The starting design is an antibody Fv modelled against an archaeal AsnC family transcriptional regulator.

Target sequence: MAKISAFLLIQTEVGSERNVYGRLSQIEEVDFLYELFGEWDIIAKVDVESVEALDGFISDNVRTINGVKLTSTVIISR

Starting design: VH: EVQLVESGGGLVKPGGSLKLSCAASGFTFSSYSMSWVRQTPEKRLEWVAMIKAKGGKKYYPDSVKGRFTISRDNAKNTLYLQMSSLRSEDTAMYYCARVDDFDTLAYWGQGTLVTVSA VL: DIQMTQSPASQSASLGESVTITCLASQTVDLELAWYQQKPGKSPQLLIYAIDNLADGVPSRFSGSGSGTKFSFKISSLQAEDFVSYYCQQGFSRPWTFGGGTKLEIK

All structures and binding changes here are computed, not observed. Numbering runs sequentially along each chain.

Heavy-chain CDR-H2 meets the acidic stretch of target Glu28, Glu29 and Asp31, while CDR-H3 rests Phe102 against the target helix at Arg18, Tyr21 and Gly22. The light chain reaches target Arg18, Tyr21, Asp31, Tyr34 and Glu35. Each mutant is compared with its parent, the best design so far, and only improvements are carried forward.

Should I prioritize threonine in place of heavy-chain Ser33?

Prediction: No particular reason; binding is about unchanged. Either residue only grazes target Gln26. Three CDR-H2 hydrogen bonds to the target disappear without evident cost.

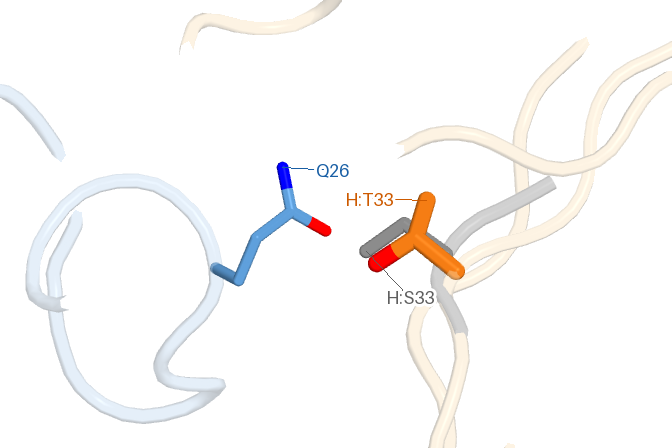
Threonine (orange) in place of heavy-chain Ser33 (gray), with target Gln26 (blue). Only one of the repeated predictions is pictured each time, with dashes for its possible hydrogen bonds; only those that persist from model to model count as bonds in the text.

Does leucine in place of heavy-chain Gly56 improve, impair or maintain binding?

Prediction: It likely maintains binding. Glycine's backbone hydrogen-bonds to target Glu28, whereas leucine hardly reaches that residue, suggesting this bond is dispensable.

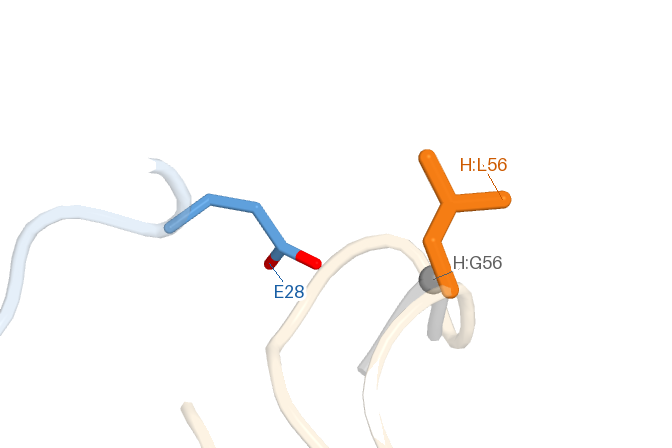
Leucine in place of heavy-chain Gly56, with target Glu28.

Do aspartate in place of heavy-chain Lys54 and tyrosine in place of heavy-chain Lys57 disrupt association?

Prediction: Yes, severely. The lysines form salt bridges with target Glu29 and Asp47, respectively, and the mutant cannot be placed reliably. Removing two positive charges and adding a negative one probably suits this acidic surface poorly, though neither mutation is isolated.

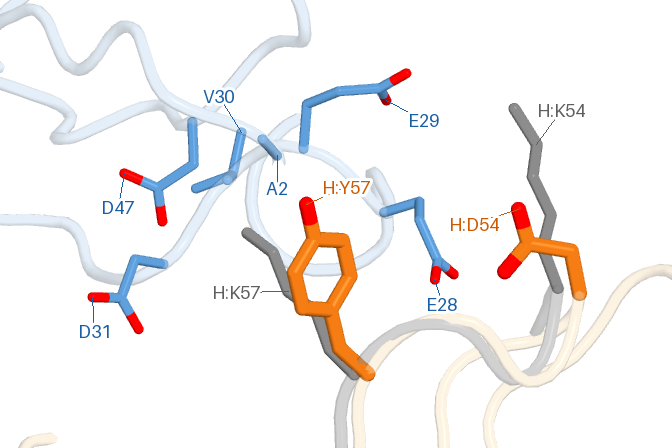
Heavy-chain Asp54 and Tyr57 overlaid on the parent's pose, with target Glu28, Glu29, Asp31 and Asp47.

Should I prioritize serine in place of heavy-chain Tyr59 with leucine in place of heavy-chain Asp101?

Prediction: No; binding falls sharply. In the parent, Tyr59 hydrogen-bonds to target Asp31 and Asp101 lies against target Gly22. The mutant's pose is uncertain, and either mutation could be responsible.

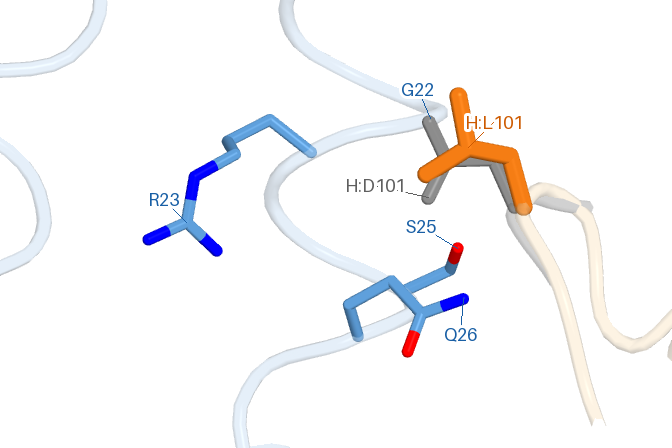
Leucine in place of heavy-chain Asp101, with target Gly22, Arg23, Ser25 and Gln26.

How does histidine in place of light-chain Phe92 affect binding?

Prediction: It likely improves binding, and this mutant becomes the parent. Both CDR-L3 rings sit against target Tyr34. Light-chain Leu31 gains contact with target Glu35, while two hydrogen bonds elsewhere vanish. A smaller, more polar ring may fit this strand better, but the contacts do not settle why.

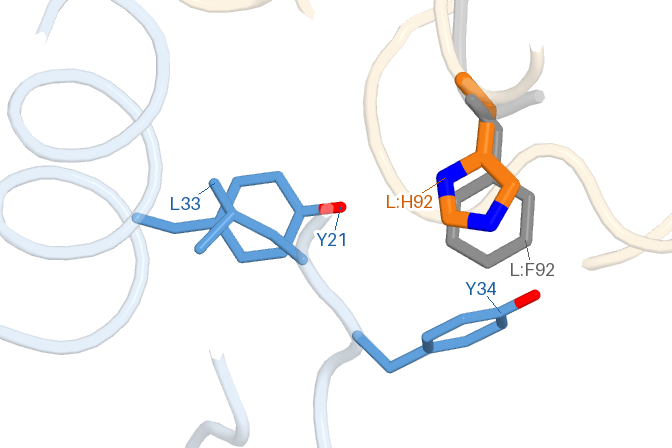
Histidine in place of light-chain Phe92, with target Tyr21, Leu33 and Tyr34.

Does arginine in place of heavy-chain Lys54 disrupt association?

Prediction: No, association is essentially unaffected. Arginine, also long and positive, preserves the salt bridge with target Glu29, along with the packing and backbone hydrogen bond to target Glu28.

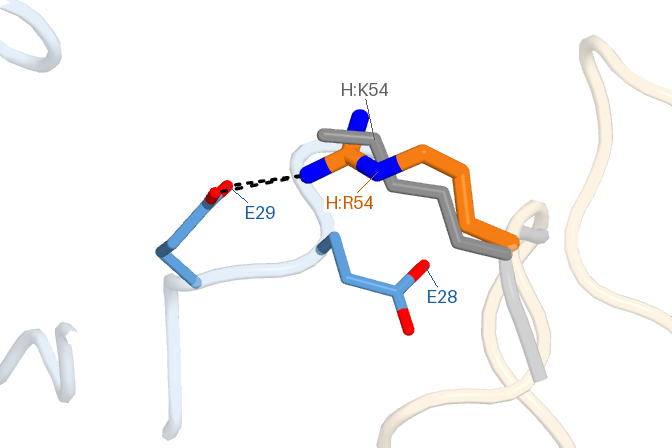
Arginine in place of heavy-chain Lys54, with target Glu28 and Glu29.

Should I prioritize aspartate in place of heavy-chain Tyr32 with arginine in place of heavy-chain Tyr59?

Prediction: No; binding falls. The parent's tyrosines only skim target Gln26 and Asp31, respectively, and the mutant has no dependable pose, so the contacts leave the loss unexplained.

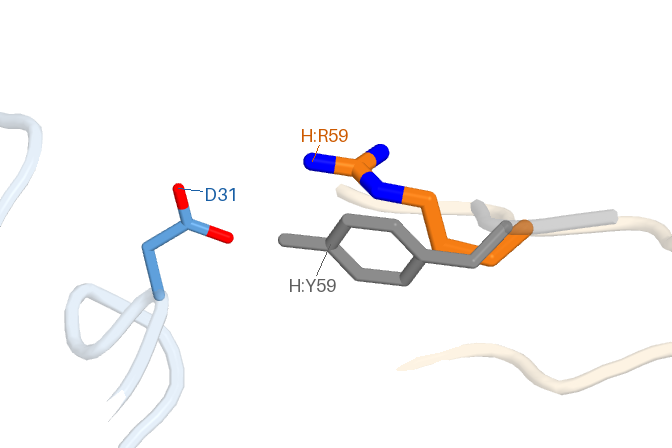
Arginine in place of heavy-chain Tyr59, with target Asp31.

Does lysine in place of heavy-chain Tyr59 improve, impair or maintain binding?

Prediction: It likely impairs binding. Like tyrosine, lysine scarcely meets target Asp31, and no salt bridge forms despite the opposite charges. The aromatic ring may provide structural support that direct contacts do not reveal.

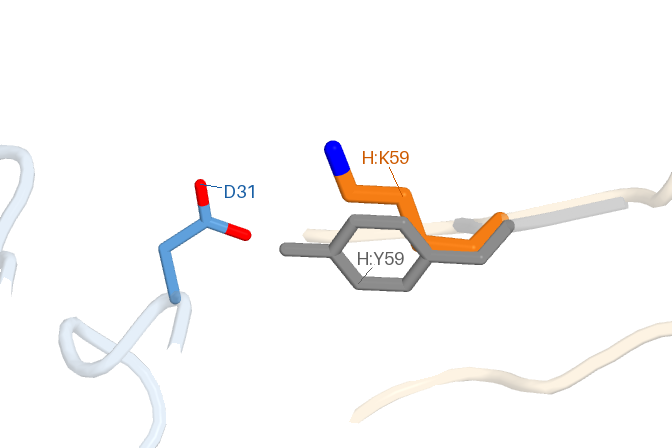
Lysine in place of heavy-chain Tyr59, with target Asp31.

Does tyrosine in place of light-chain Asp30 disrupt association?

Prediction: No, association stays about the same. Both CDR-L1 residues pack against target Tyr21 and Glu35. Tyrosine gives up a hydrogen bond to that glutamate's backbone but also removes a negative charge beside it, changes that may cancel.

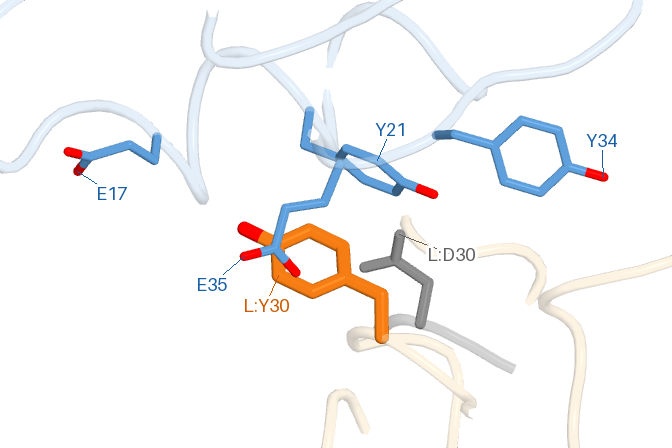
Tyrosine in place of light-chain Asp30, with target Glu17, Tyr21, Tyr34 and Glu35.

Should I prioritize asparagine in place of heavy-chain Asp103?

Prediction: Yes; binding rises, and Asn103 joins the parent. Both CDR-H3 residues merely brush target Ser25, so direct contacts do not explain the gain. Shedding a negative charge near a largely acidic site may help.

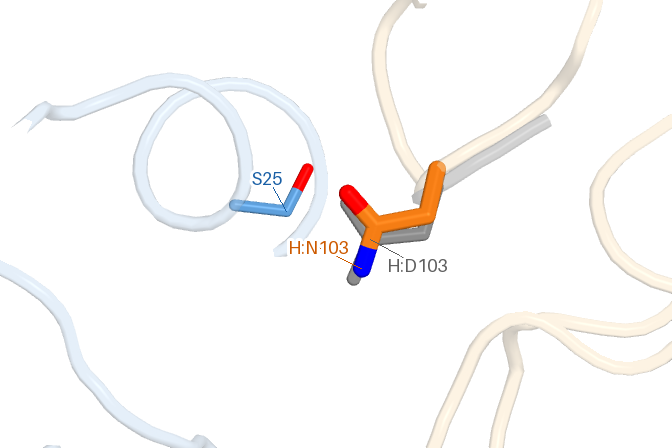
Asparagine in place of heavy-chain Asp103, with target Ser25.

How does tyrosine in place of heavy-chain Ala53 affect binding?

Prediction: It likely improves binding, and Tyr53 is carried forward. Alanine offers only a backbone hydrogen bond to target Glu28. Tyrosine keeps that bond and packs against target Ile27 and Glu28, probably helping by covering more of this loop.

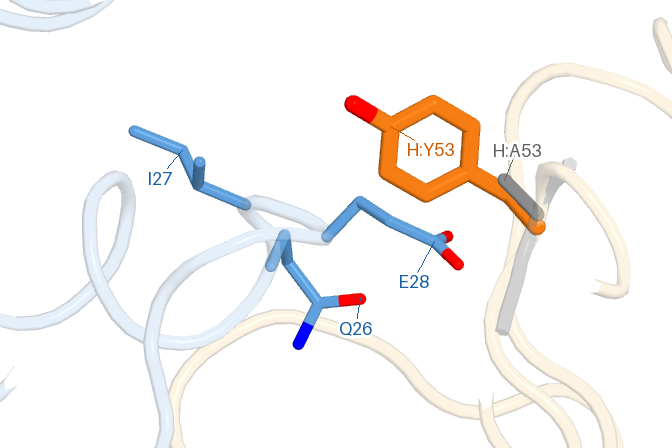
Tyrosine in place of heavy-chain Ala53, with target Gln26, Ile27 and Glu28.

Does glycine in place of light-chain Asp30 disrupt association?

Prediction: Yes, severely. Glycine loses aspartate's contacts with target Glu35 and hardly reaches target Tyr21. Since tyrosine is tolerated without the hydrogen bond, lost packing or added loop flexibility is the likelier cause.

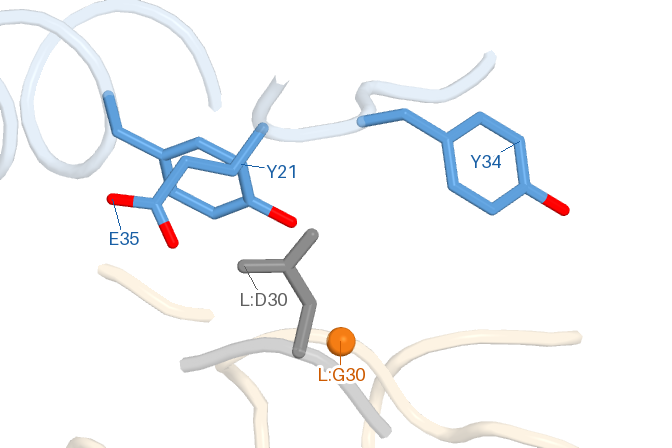
Glycine in place of light-chain Asp30, with target Tyr21, Tyr34 and Glu35.

Should I prioritize tyrosine in place of heavy-chain Asp101?

Prediction: No particular reason; binding is about unchanged. In this parent, aspartate rests on target Gly22 and Arg23, forming a salt bridge with the latter. Tyrosine loses the bridge but extends the packing to target Gln26, possibly an even trade.

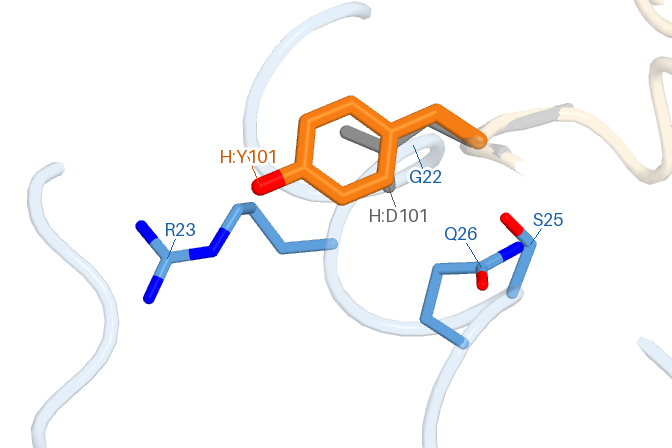
Tyrosine in place of heavy-chain Asp101, with target Gly22, Arg23, Ser25 and Gln26.

Do alanine in place of heavy-chain Tyr53 and phenylalanine in place of light-chain His92 improve, impair or maintain binding?

Prediction: They likely impair it greatly. Alanine forfeits the packing against target Ile27 and Glu28, while phenylalanine still meets target Tyr34. The result agrees with the two earlier gains being undone, though each reversal's share is unknown.

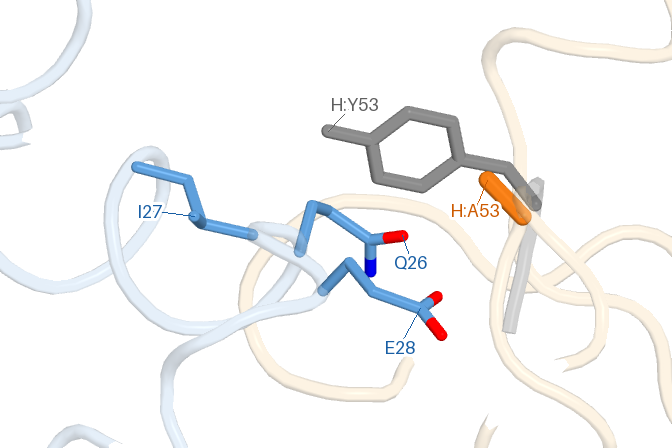
Alanine in place of heavy-chain Tyr53, with target Gln26, Ile27 and Glu28.

Does threonine in place of light-chain Ile51 disrupt association?

Prediction: Yes, severely. This CDR-L2 isoleucine only grazes target Arg18, and threonine makes no lasting target contact. However, light-chain Asp30 loses its packing with target Tyr21, as does light-chain Leu31 with target Glu35. The hydrophobic isoleucine may brace neighbouring CDR-L1.

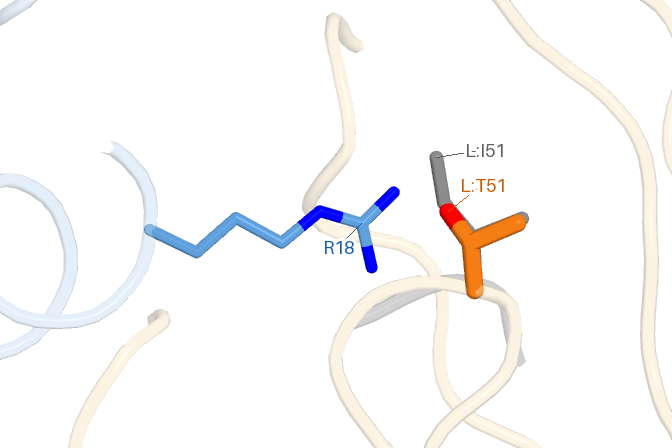
Threonine in place of light-chain Ile51, with target Arg18.

Should I prioritize arginine in place of heavy-chain Lys54 with glutamate in place of heavy-chain Asp101?

Prediction: Yes; binding rises, and both enter the parent. Arginine keeps lysine's contacts, while the longer glutamate retains the salt bridge with target Arg23 and adds packing against target Gln26. Heavy-chain Lys52 and Tyr53 gain hydrogen bonds to the backbone of target Glu28 as two other bonds disappear. Arginine alone is neutral in an earlier parent, but glutamate is untested alone, so the credit belongs to the pair.

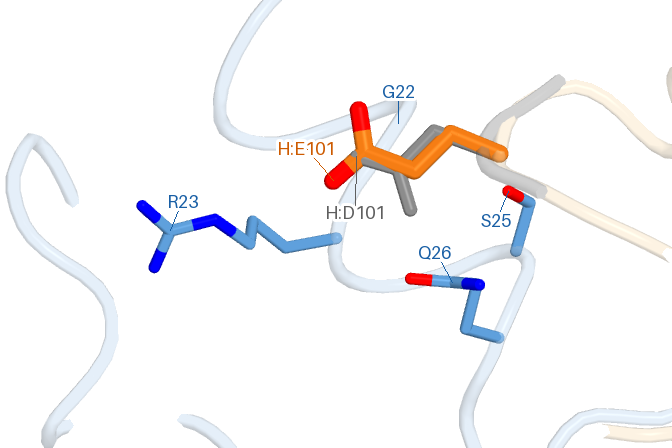
Glutamate in place of heavy-chain Asp101, with target Gly22, Arg23, Ser25 and Gln26.

How does serine in place of heavy-chain Glu101 affect binding?

Prediction: It likely maintains binding, so glutamate stays. Serine still lies against target Gly22 and Gln26 but loses target Arg23, suggesting that salt bridge contributes little.

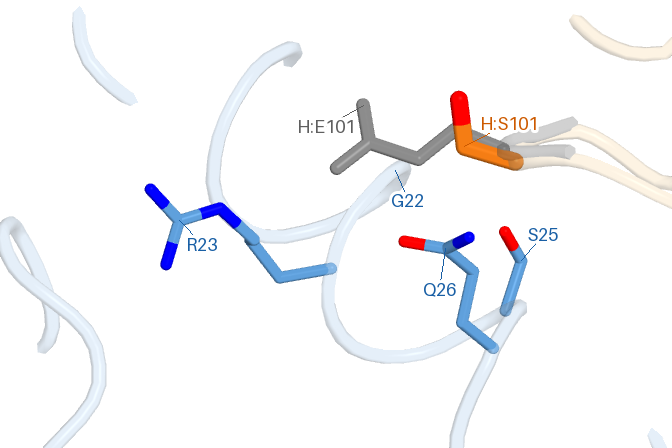
Serine in place of heavy-chain Glu101, with target Gly22, Arg23, Ser25 and Gln26.

The best design carries heavy-chain Tyr53, Arg54, Glu101 and Asn103 with light-chain His92. It is predicted to bind far better than the start, with a confidently modelled interface.

Final design: VH: EVQLVESGGGLVKPGGSLKLSCAASGFTFSSYSMSWVRQTPEKRLEWVAMIKYRGGKKYYPDSVKGRFTISRDNAKNTLYLQMSSLRSEDTAMYYCARVDEFNTLAYWGQGTLVTVSA VL: DIQMTQSPASQSASLGESVTITCLASQTVDLELAWYQQKPGKSPQLLIYAIDNLADGVPSRFSGSGSGTKFSFKISSLQAEDFVSYYCQQGHSRPWTFGGGTKLEIK

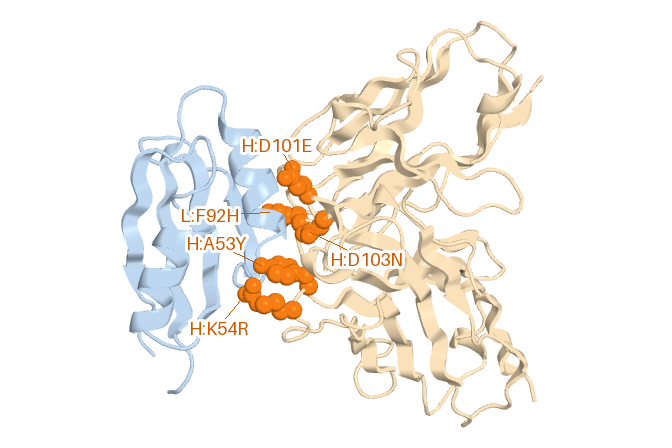
The final complex, with the target pale blue, the binder pale orange and the mutated side chains as orange spheres.

At the target's acidic loop, the predictions favor tyrosine at heavy-chain 53 for packing and a positive side chain at heavy-chain 54. Along the target helix, they favor neutral asparagine over aspartate at heavy-chain 103, while heavy-chain 101 accepts several side chains. Against target Tyr34, they prefer histidine to phenylalanine at light-chain 92, and light-chain 30 appears to need enough side chain to reach target Tyr21 and Glu35. Heavy-chain Lys52 and Phe102 and light-chain Leu31, Glu32, Asp52 and Arg94 also carry the modelled interface, though no mutant tests them.

The predictions discourage glycine at light-chain 30 and swapping heavy-chain lysines 54 and 57 together for aspartate and tyrosine. They also favor keeping heavy-chain Tyr59 and light-chain Ile51, which seem to matter despite making little contact with the target.